Q: The target is a putative polyhydroxyalkanoic acid system protein from Hydrocarboniphaga, possibly one domain of it: MADIEVVRAHGRSVAEARQIVDGLIGKLAKEFDLKHAWDGDTLKFERSGLSGQMAITAQDVKISAKLGMLLKPMKGRIEKEILGMLDRKLA

The starting design is a 74-residue minibinder: SEEEAIMERIRDEAFEGGKREMAKFAADVRAEVRRSGRDAALTERILDDLTPLGRLLYMEKYMKKKLKELAEQQ

A model of the two together, with the target as the first chain:
Amino acid sequence: MADIEVVRAHGRSVAEARQIVDGLIGKLAKEFDLKHAWDGDTLKFERSGLSGQMAITAQDVKISAKLGMLLKPMKGRIEKEILGMLDRKLA
Amino acid sequence: SEEEAIMERIRDEAFEGGKREMAKFAADVRAEVRRSGRDAALTERILDDLTPLGRLLYMEKYMKKKLKELAEQQ
């Protein structure tokens, strides 16, 4: 079961969204030693202490992640302060 | 306890650092998009969606580094 789940509408084609995700993930991967690979329209990512995937559909982007030992105690804070920001985007 | 206080400080530092570093990352991406003519609106939306991931990546890396430094100090 994922520790973090985000679902966000993107309003564009899968191809457009995928291209931008790939570019941005590449930048993050260089900065943070993140392994990543596409499996169809799902980007799988991994490093020590954090892993998950980003699935792109015609309607939305779905991000799920599993937290390791250092991040797990912060799950509530992450949900409230980081994920709460995303929820206000269309409200 | 003293150990709980140290850990809480490290967590606070990681949280604030992640916020700061992802703001820098986002600013750099926006500047690049302005010059390149990429789809700015979609890029900003996806950038916002990736911000949580970037903040988590920073936090884990920061806390792991700090704990290693503490273990090396005797």

Where do they meet?

A: Two binder helices cover a hydrophobic target surface that includes I20, L24, L28, F32, L50, L71 and I78, bordered by charged residues such as R8, R12, E31, R47 and R77. All structures and binding outcomes here are computed, not measured.

Q: Each trial modifies the best design so far, the working design. What does the substitution D39N do to it? This binder loop aspartate forms a salt bridge with target R12.

A: The ranking hardly moves, so D39 stays. Asparagine gives up the bridge and rests against target I20, suggesting that this charge pair is dispensable.

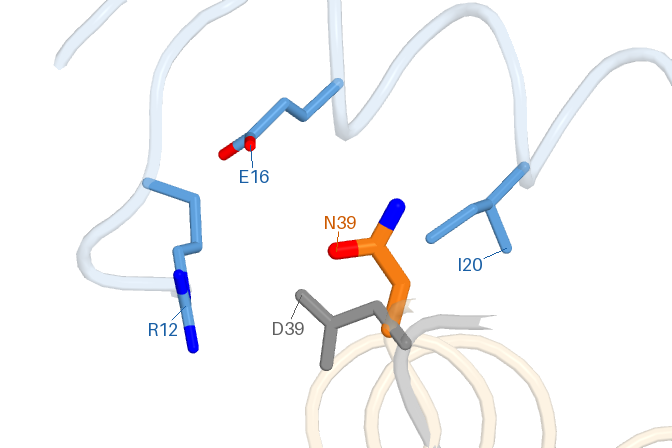
D39N near target R12, E16 and I20, with the old side chain gray, the new one orange and target residues blue. Only one of the repeated predictions is pictured each time, with dashes for its possible hydrogen bonds; some don't hold up in repeat predictions, and the text doesn't count them.

Q: What about F25E with E60R? Binder F25 lies against target K27 and L28, while E60 pairs with target R47 and touches G49 and L71.

A: Predicted affinity is far lower, and both are dropped. E25 sits near target E31, and R60 near target R47, though it hydrogen-bonds to the S48 backbone. Two like-charge pairings and the lost aromatic packing probably hurt, in unknown proportions.

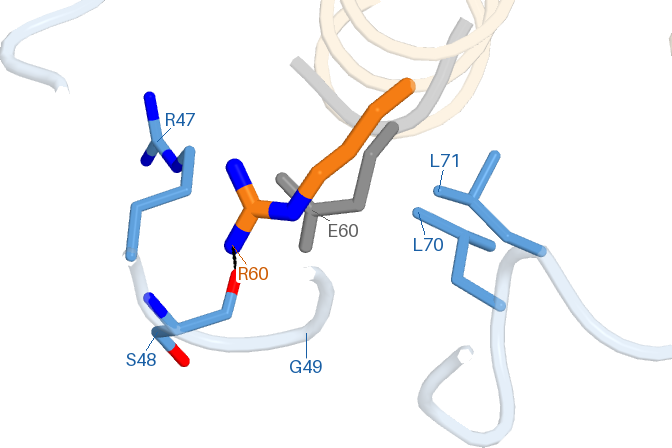
E60R beside target R47, S48, G49 and L71.

Q: Binder E21, in the first helix, is close to another negative charge, target E31. How does E21F fare?

A: It ranks better and joins the working design. The ring packs against target E31 and F32, so the gain plausibly comes from replacing repulsion with nonpolar contact.

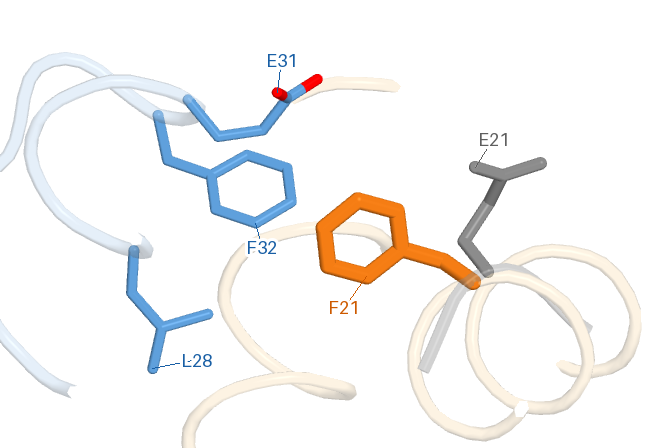
E21F with target L28, E31 and F32.

Q: And I46V with M63Q, in the second helix? I46 touches target A17, I20 and V21, and M63 touches target L70 and M74.

A: Computed binding is about level, and neither is kept. Valine trades target A17 for L24, staying in hydrophobic surroundings. Glutamine loses target M74 but still touches L70 and hydrogen-bonds to its backbone. Both look like even exchanges.

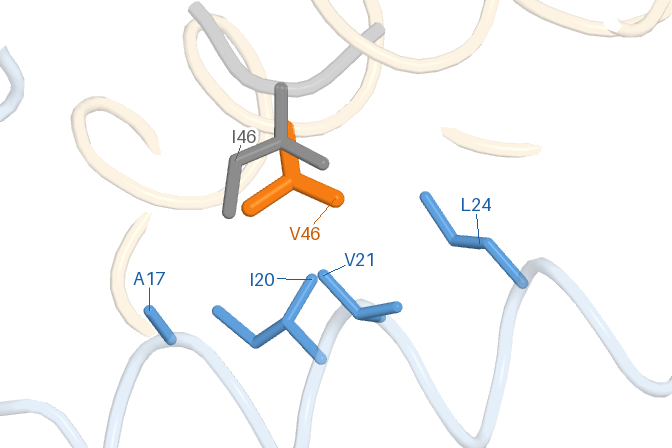
I46V among target A17, I20, V21 and L24.

Q: What if M63Q alone replaces that methionine against target L70 and M74?

A: The score is much the same, so M63 remains. The hydrogen bond to the target L70 backbone appears again, perhaps compensating for the lost packing.

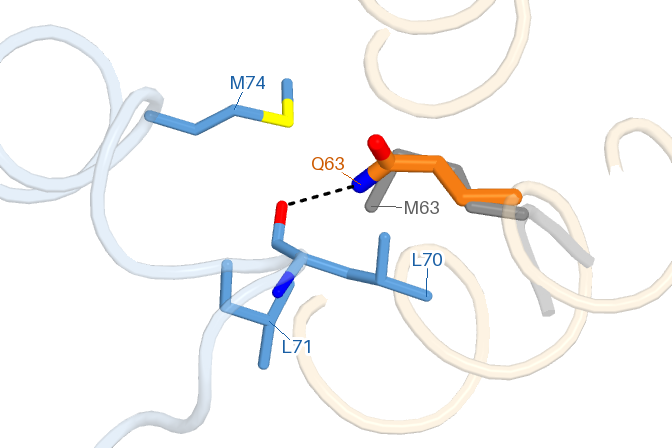
M63Q next to target L70, L71 and M74.

Q: Suppose T43V comes with E60L. T43 only grazes target I20, and E60 has its bridge to target R47.

A: The pair ties with the working design and is set aside. Valine settles against target I20, and leucine against target R47, G49, L70 and L71. Added nonpolar contact may offset the missing bridge.

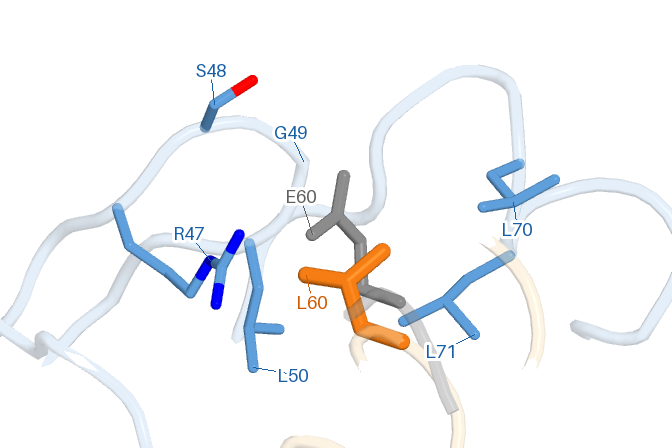
E60L with target R47, G49, L70 and L71.

Q: How about A41E with M63Q? A41 just brushes target R12, while M63 rests on target L70 and M74.

A: Predicted affinity is essentially unchanged, and neither carries forward. E41 forms a salt bridge with target R12, and Q63 bonds to the target L70 backbone. Such polar contacts may only repay the cost of displacing water.

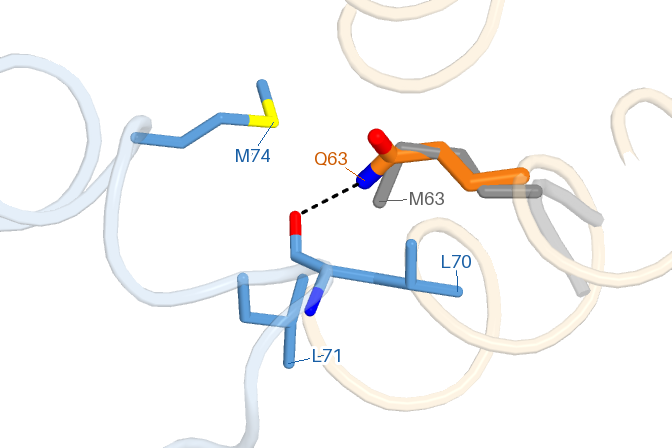
M63Q alongside target L70, L71 and M74.

Q: And A41E by itself, replacing that marginal contact with target R12?

A: It ranks about the same, leaving A41 in place. The bridge forms again. Together with D39N, this suggests that charge pairing with target R12 counts for little.

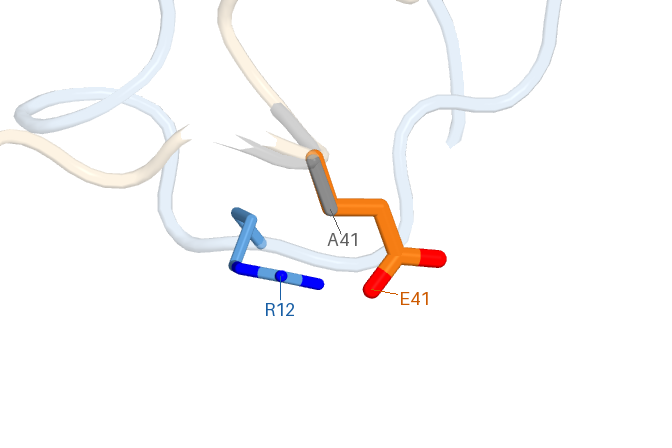
A41E and target R12.

Q: What happens with F25I and L42V? F25 covers target K27 and L28, and L42 meets target R12, E16 and I20.

A: Computed binding goes down, so both are discarded. I25 has no steady target contact, and V42 no longer reaches target E16. The smaller side chains seem to lack reach, though the trial cannot separate their effects.

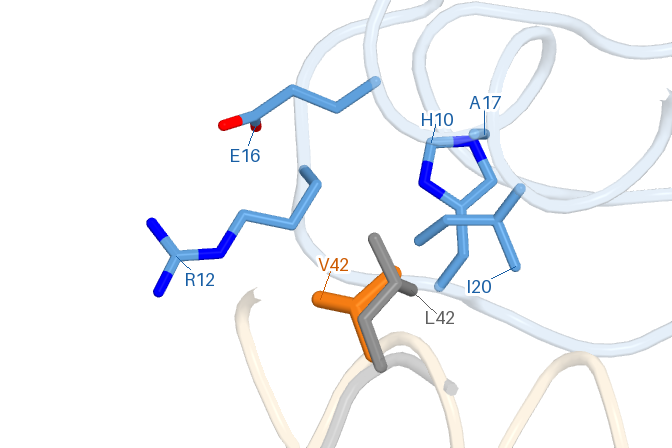
L42V near target R12, E16 and I20.

Q: What of R38F with E60L? R38, in the binder loop, skims target Q19, and E60 pairs with target R47.

A: There is no real difference by the score, and the working design stands. F38 lies on target Q19 and I20, and L60 on target R47, G49, L70 and L71. Again, packing may balance the lost charge pair.

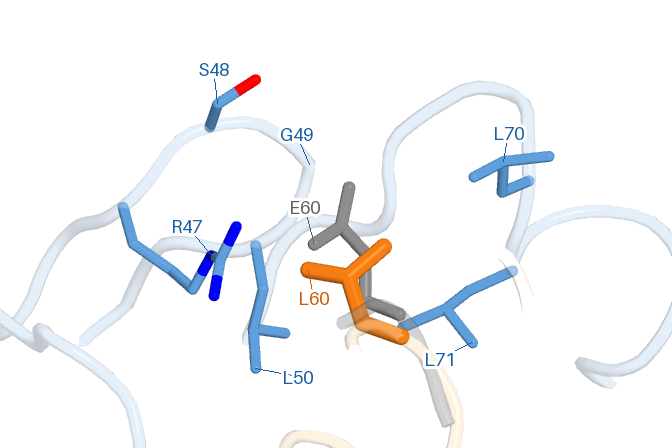
E60L amid target R47, G49, L70 and L71.

Q: How does E60L do alone, replacing the glutamate that contacts target R47, G49 and L71?

A: It ranks worse and is not adopted. The binder shifts, placing L60 against target L24 and I63 and losing contacts with target R8 and R12. The bridge may help locate the binder, but the contacts do not explain why leucine is tolerated in the paired trials.

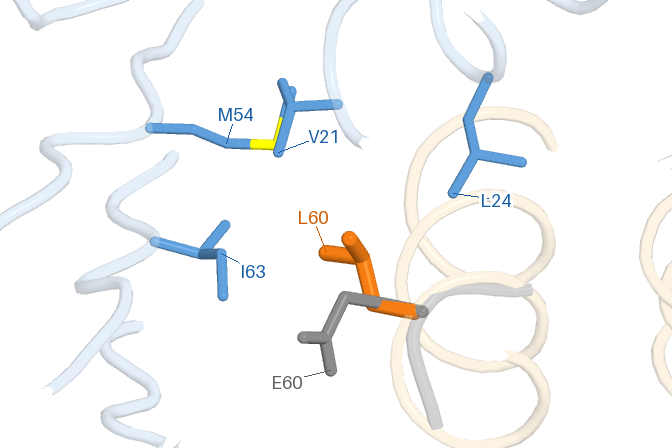
E60L with target V21, L24, M54 and I63, the old binder overlaid on the new pose.

Q: And F21Y with R45A? F21 sits against target E31 and F32, and R45 against target H10.

A: Computed binding holds steady, and neither is retained. Tyrosine keeps the same partners, suggesting that either ring suits the spot. Alanine loses target H10 and scarcely reaches R8, while new salt bridges elsewhere may compensate.

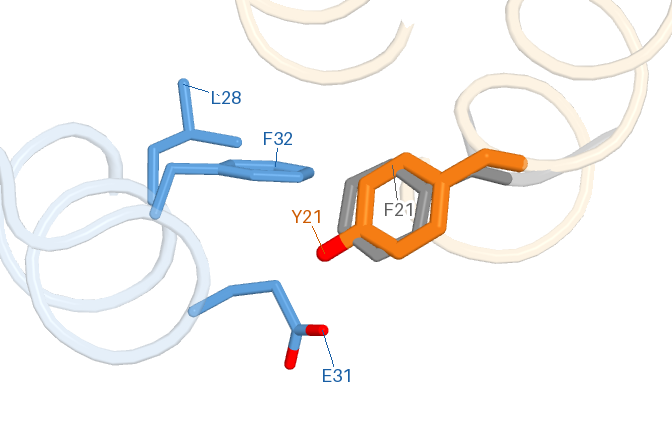
F21Y beside target L28, E31 and F32.

Q: Binder M59 touches target L71, M74 and I78, and M63 touches target L70 and M74. What do M59S and M63Q do together?

A: They leave the ranking about where it is, so both methionines stay. Serine makes only glancing contact with target L71 and M74, and glutamine repeats its bond to the L70 backbone. This patch seems tolerant, although new binder contacts with target P73 and R77 could mask a cost.

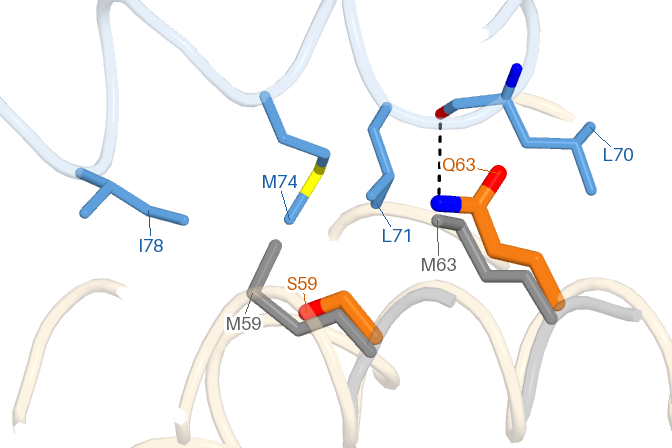
M63Q and M59S with target L70, L71, M74 and I78.

Q: What about R38Y with K61R? R38 grazes target Q19, while K61 touches target F32 and hydrogen-bonds to the E31 backbone.

A: Predicted affinity is similar, and both are passed over. Tyrosine hardly engages target Q19. Arginine keeps the lysine's contacts and adds a salt bridge to target E31, apparently another border charge pair worth little.

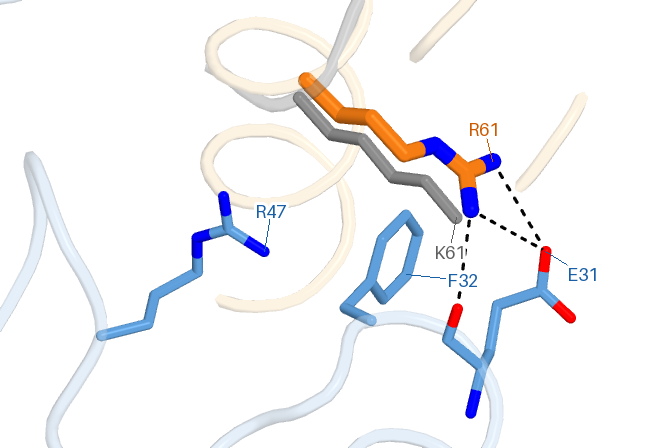
K61R near target E31, F32 and R47.

Q: Suppose R45I accompanies E60L. R45 leans on target H10, and E60 bridges to target R47.

A: This combination is superior by the score and becomes the working design. I45 spreads across target R8, A9 and H10, while L60 contacts target R47, G49, L70 and L71. Since E60L alone ranks worse, R45I evidently matters, perhaps by packing along the target strand and removing a positive charge near R8. Whether it helps without E60L is untested.

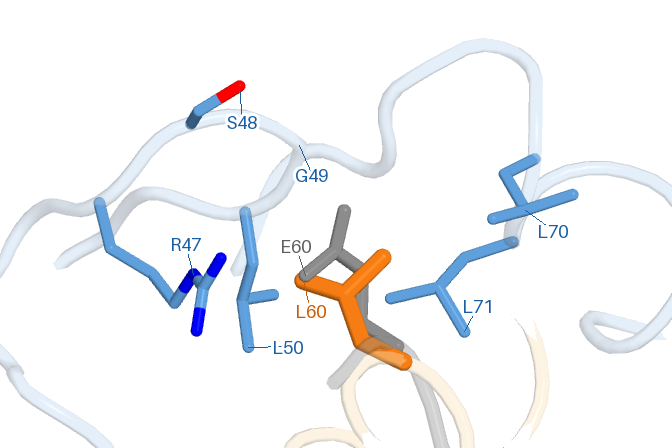
E60L shown with target R47, G49, L70 and L71.

Q: Binder D49 now nestles among target V6, R8, M54, V61 and I63. What does D49Y do?

A: Predicted affinity is lower, so D49 stays. The binder adopts a different pose, with tyrosine against target G49 and G68. The ring is probably too bulky for the original site.

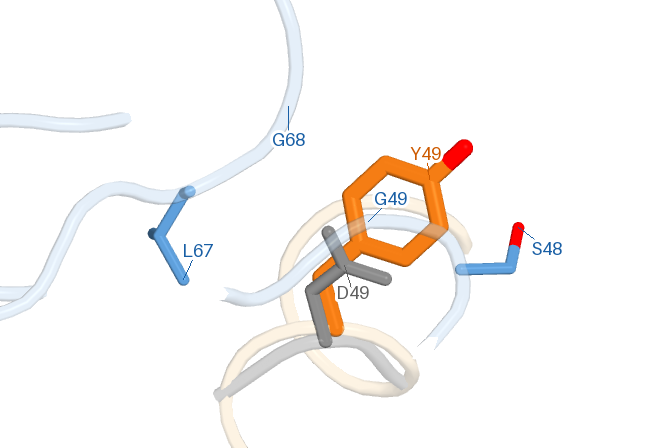
D49Y with target S48, G49, L67 and G68, the old binder overlaid on the new pose.

Q: And L42I with L57I? L42 contacts target H10, R12, E16, A17 and I20, and L57 contacts target F32, L34, R47 and L50.

A: Computed binding goes down sharply, and both leucines are kept. I42 has the same partners, but I57 loses target R47 and L50. Isoleucine branches nearer the backbone, which changes its shape and suits helices less well. Position 57 is the likelier cause, though neither substitution is isolated.

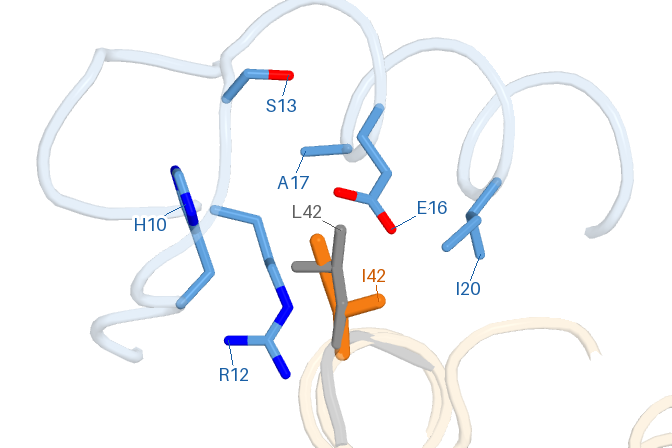
L42I among target H10, R12, E16, A17 and I20.

Q: What about P52A, where the binder's proline rests on target I82?

A: It is inferior by the score, so proline remains. Alanine only brushes target V6 and I82, and binder D49 loses contact with target R8 and V61. Proline may both fill space and shape this stretch of helix.

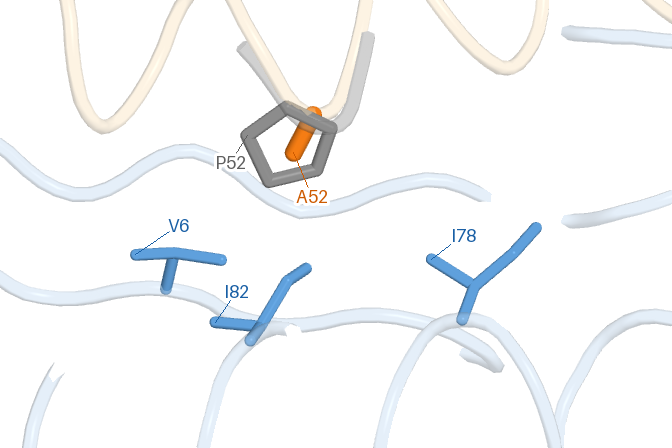
P52A near target V6, I78 and I82.

Q: Which design is best overall?

A: The one carrying E21F, R45I and E60L, which ranks far better than the start and has a confidently predicted interface: SEEEAIMERIRDEAFEGGKRFMAKFAADVRAEVRRSGRDAALTEIILDDLTPLGRLLYMLKYMKKKLKELAEQQ

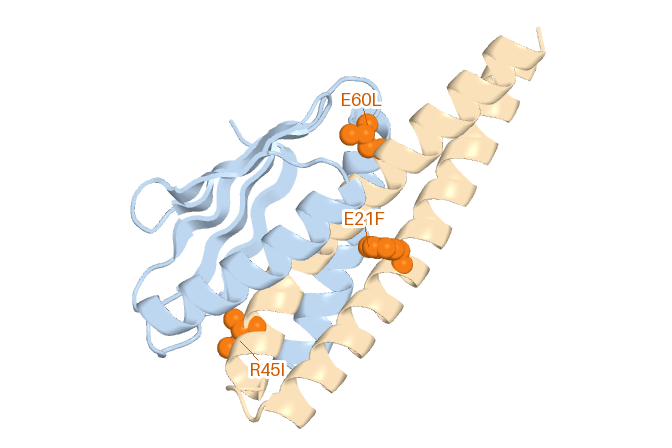
The final complex, with the target pale blue, the binder pale orange and side chains that differ from the start as orange spheres.

Q: What does this target want from a binder?

A: The predictions favor well-fitted nonpolar side chains along both helices. Binder I46, L50, L53, L56 and L57 cover the hydrophobic center, though L50, L53 and L56 are never varied. An aromatic ring at binder position 21 suits target E31 and F32. Isoleucine at 45, along the target strand, is favored together with leucine at 60, near target L70 and L71, whereas that leucine alone is not.

They also favor keeping binder D49 and P52 and, on evidence from paired substitutions, F25, L42 and L57. Binder positions 38, 39, 41, 59 and 63 tolerate the substitutions tried, and extra salt bridges at the border bring no clear predicted gain. The things to avoid are like charges facing target E31 or R47, a bulky ring at binder position 49, and smaller or differently branched side chains where F25, L42 and L57 already fit.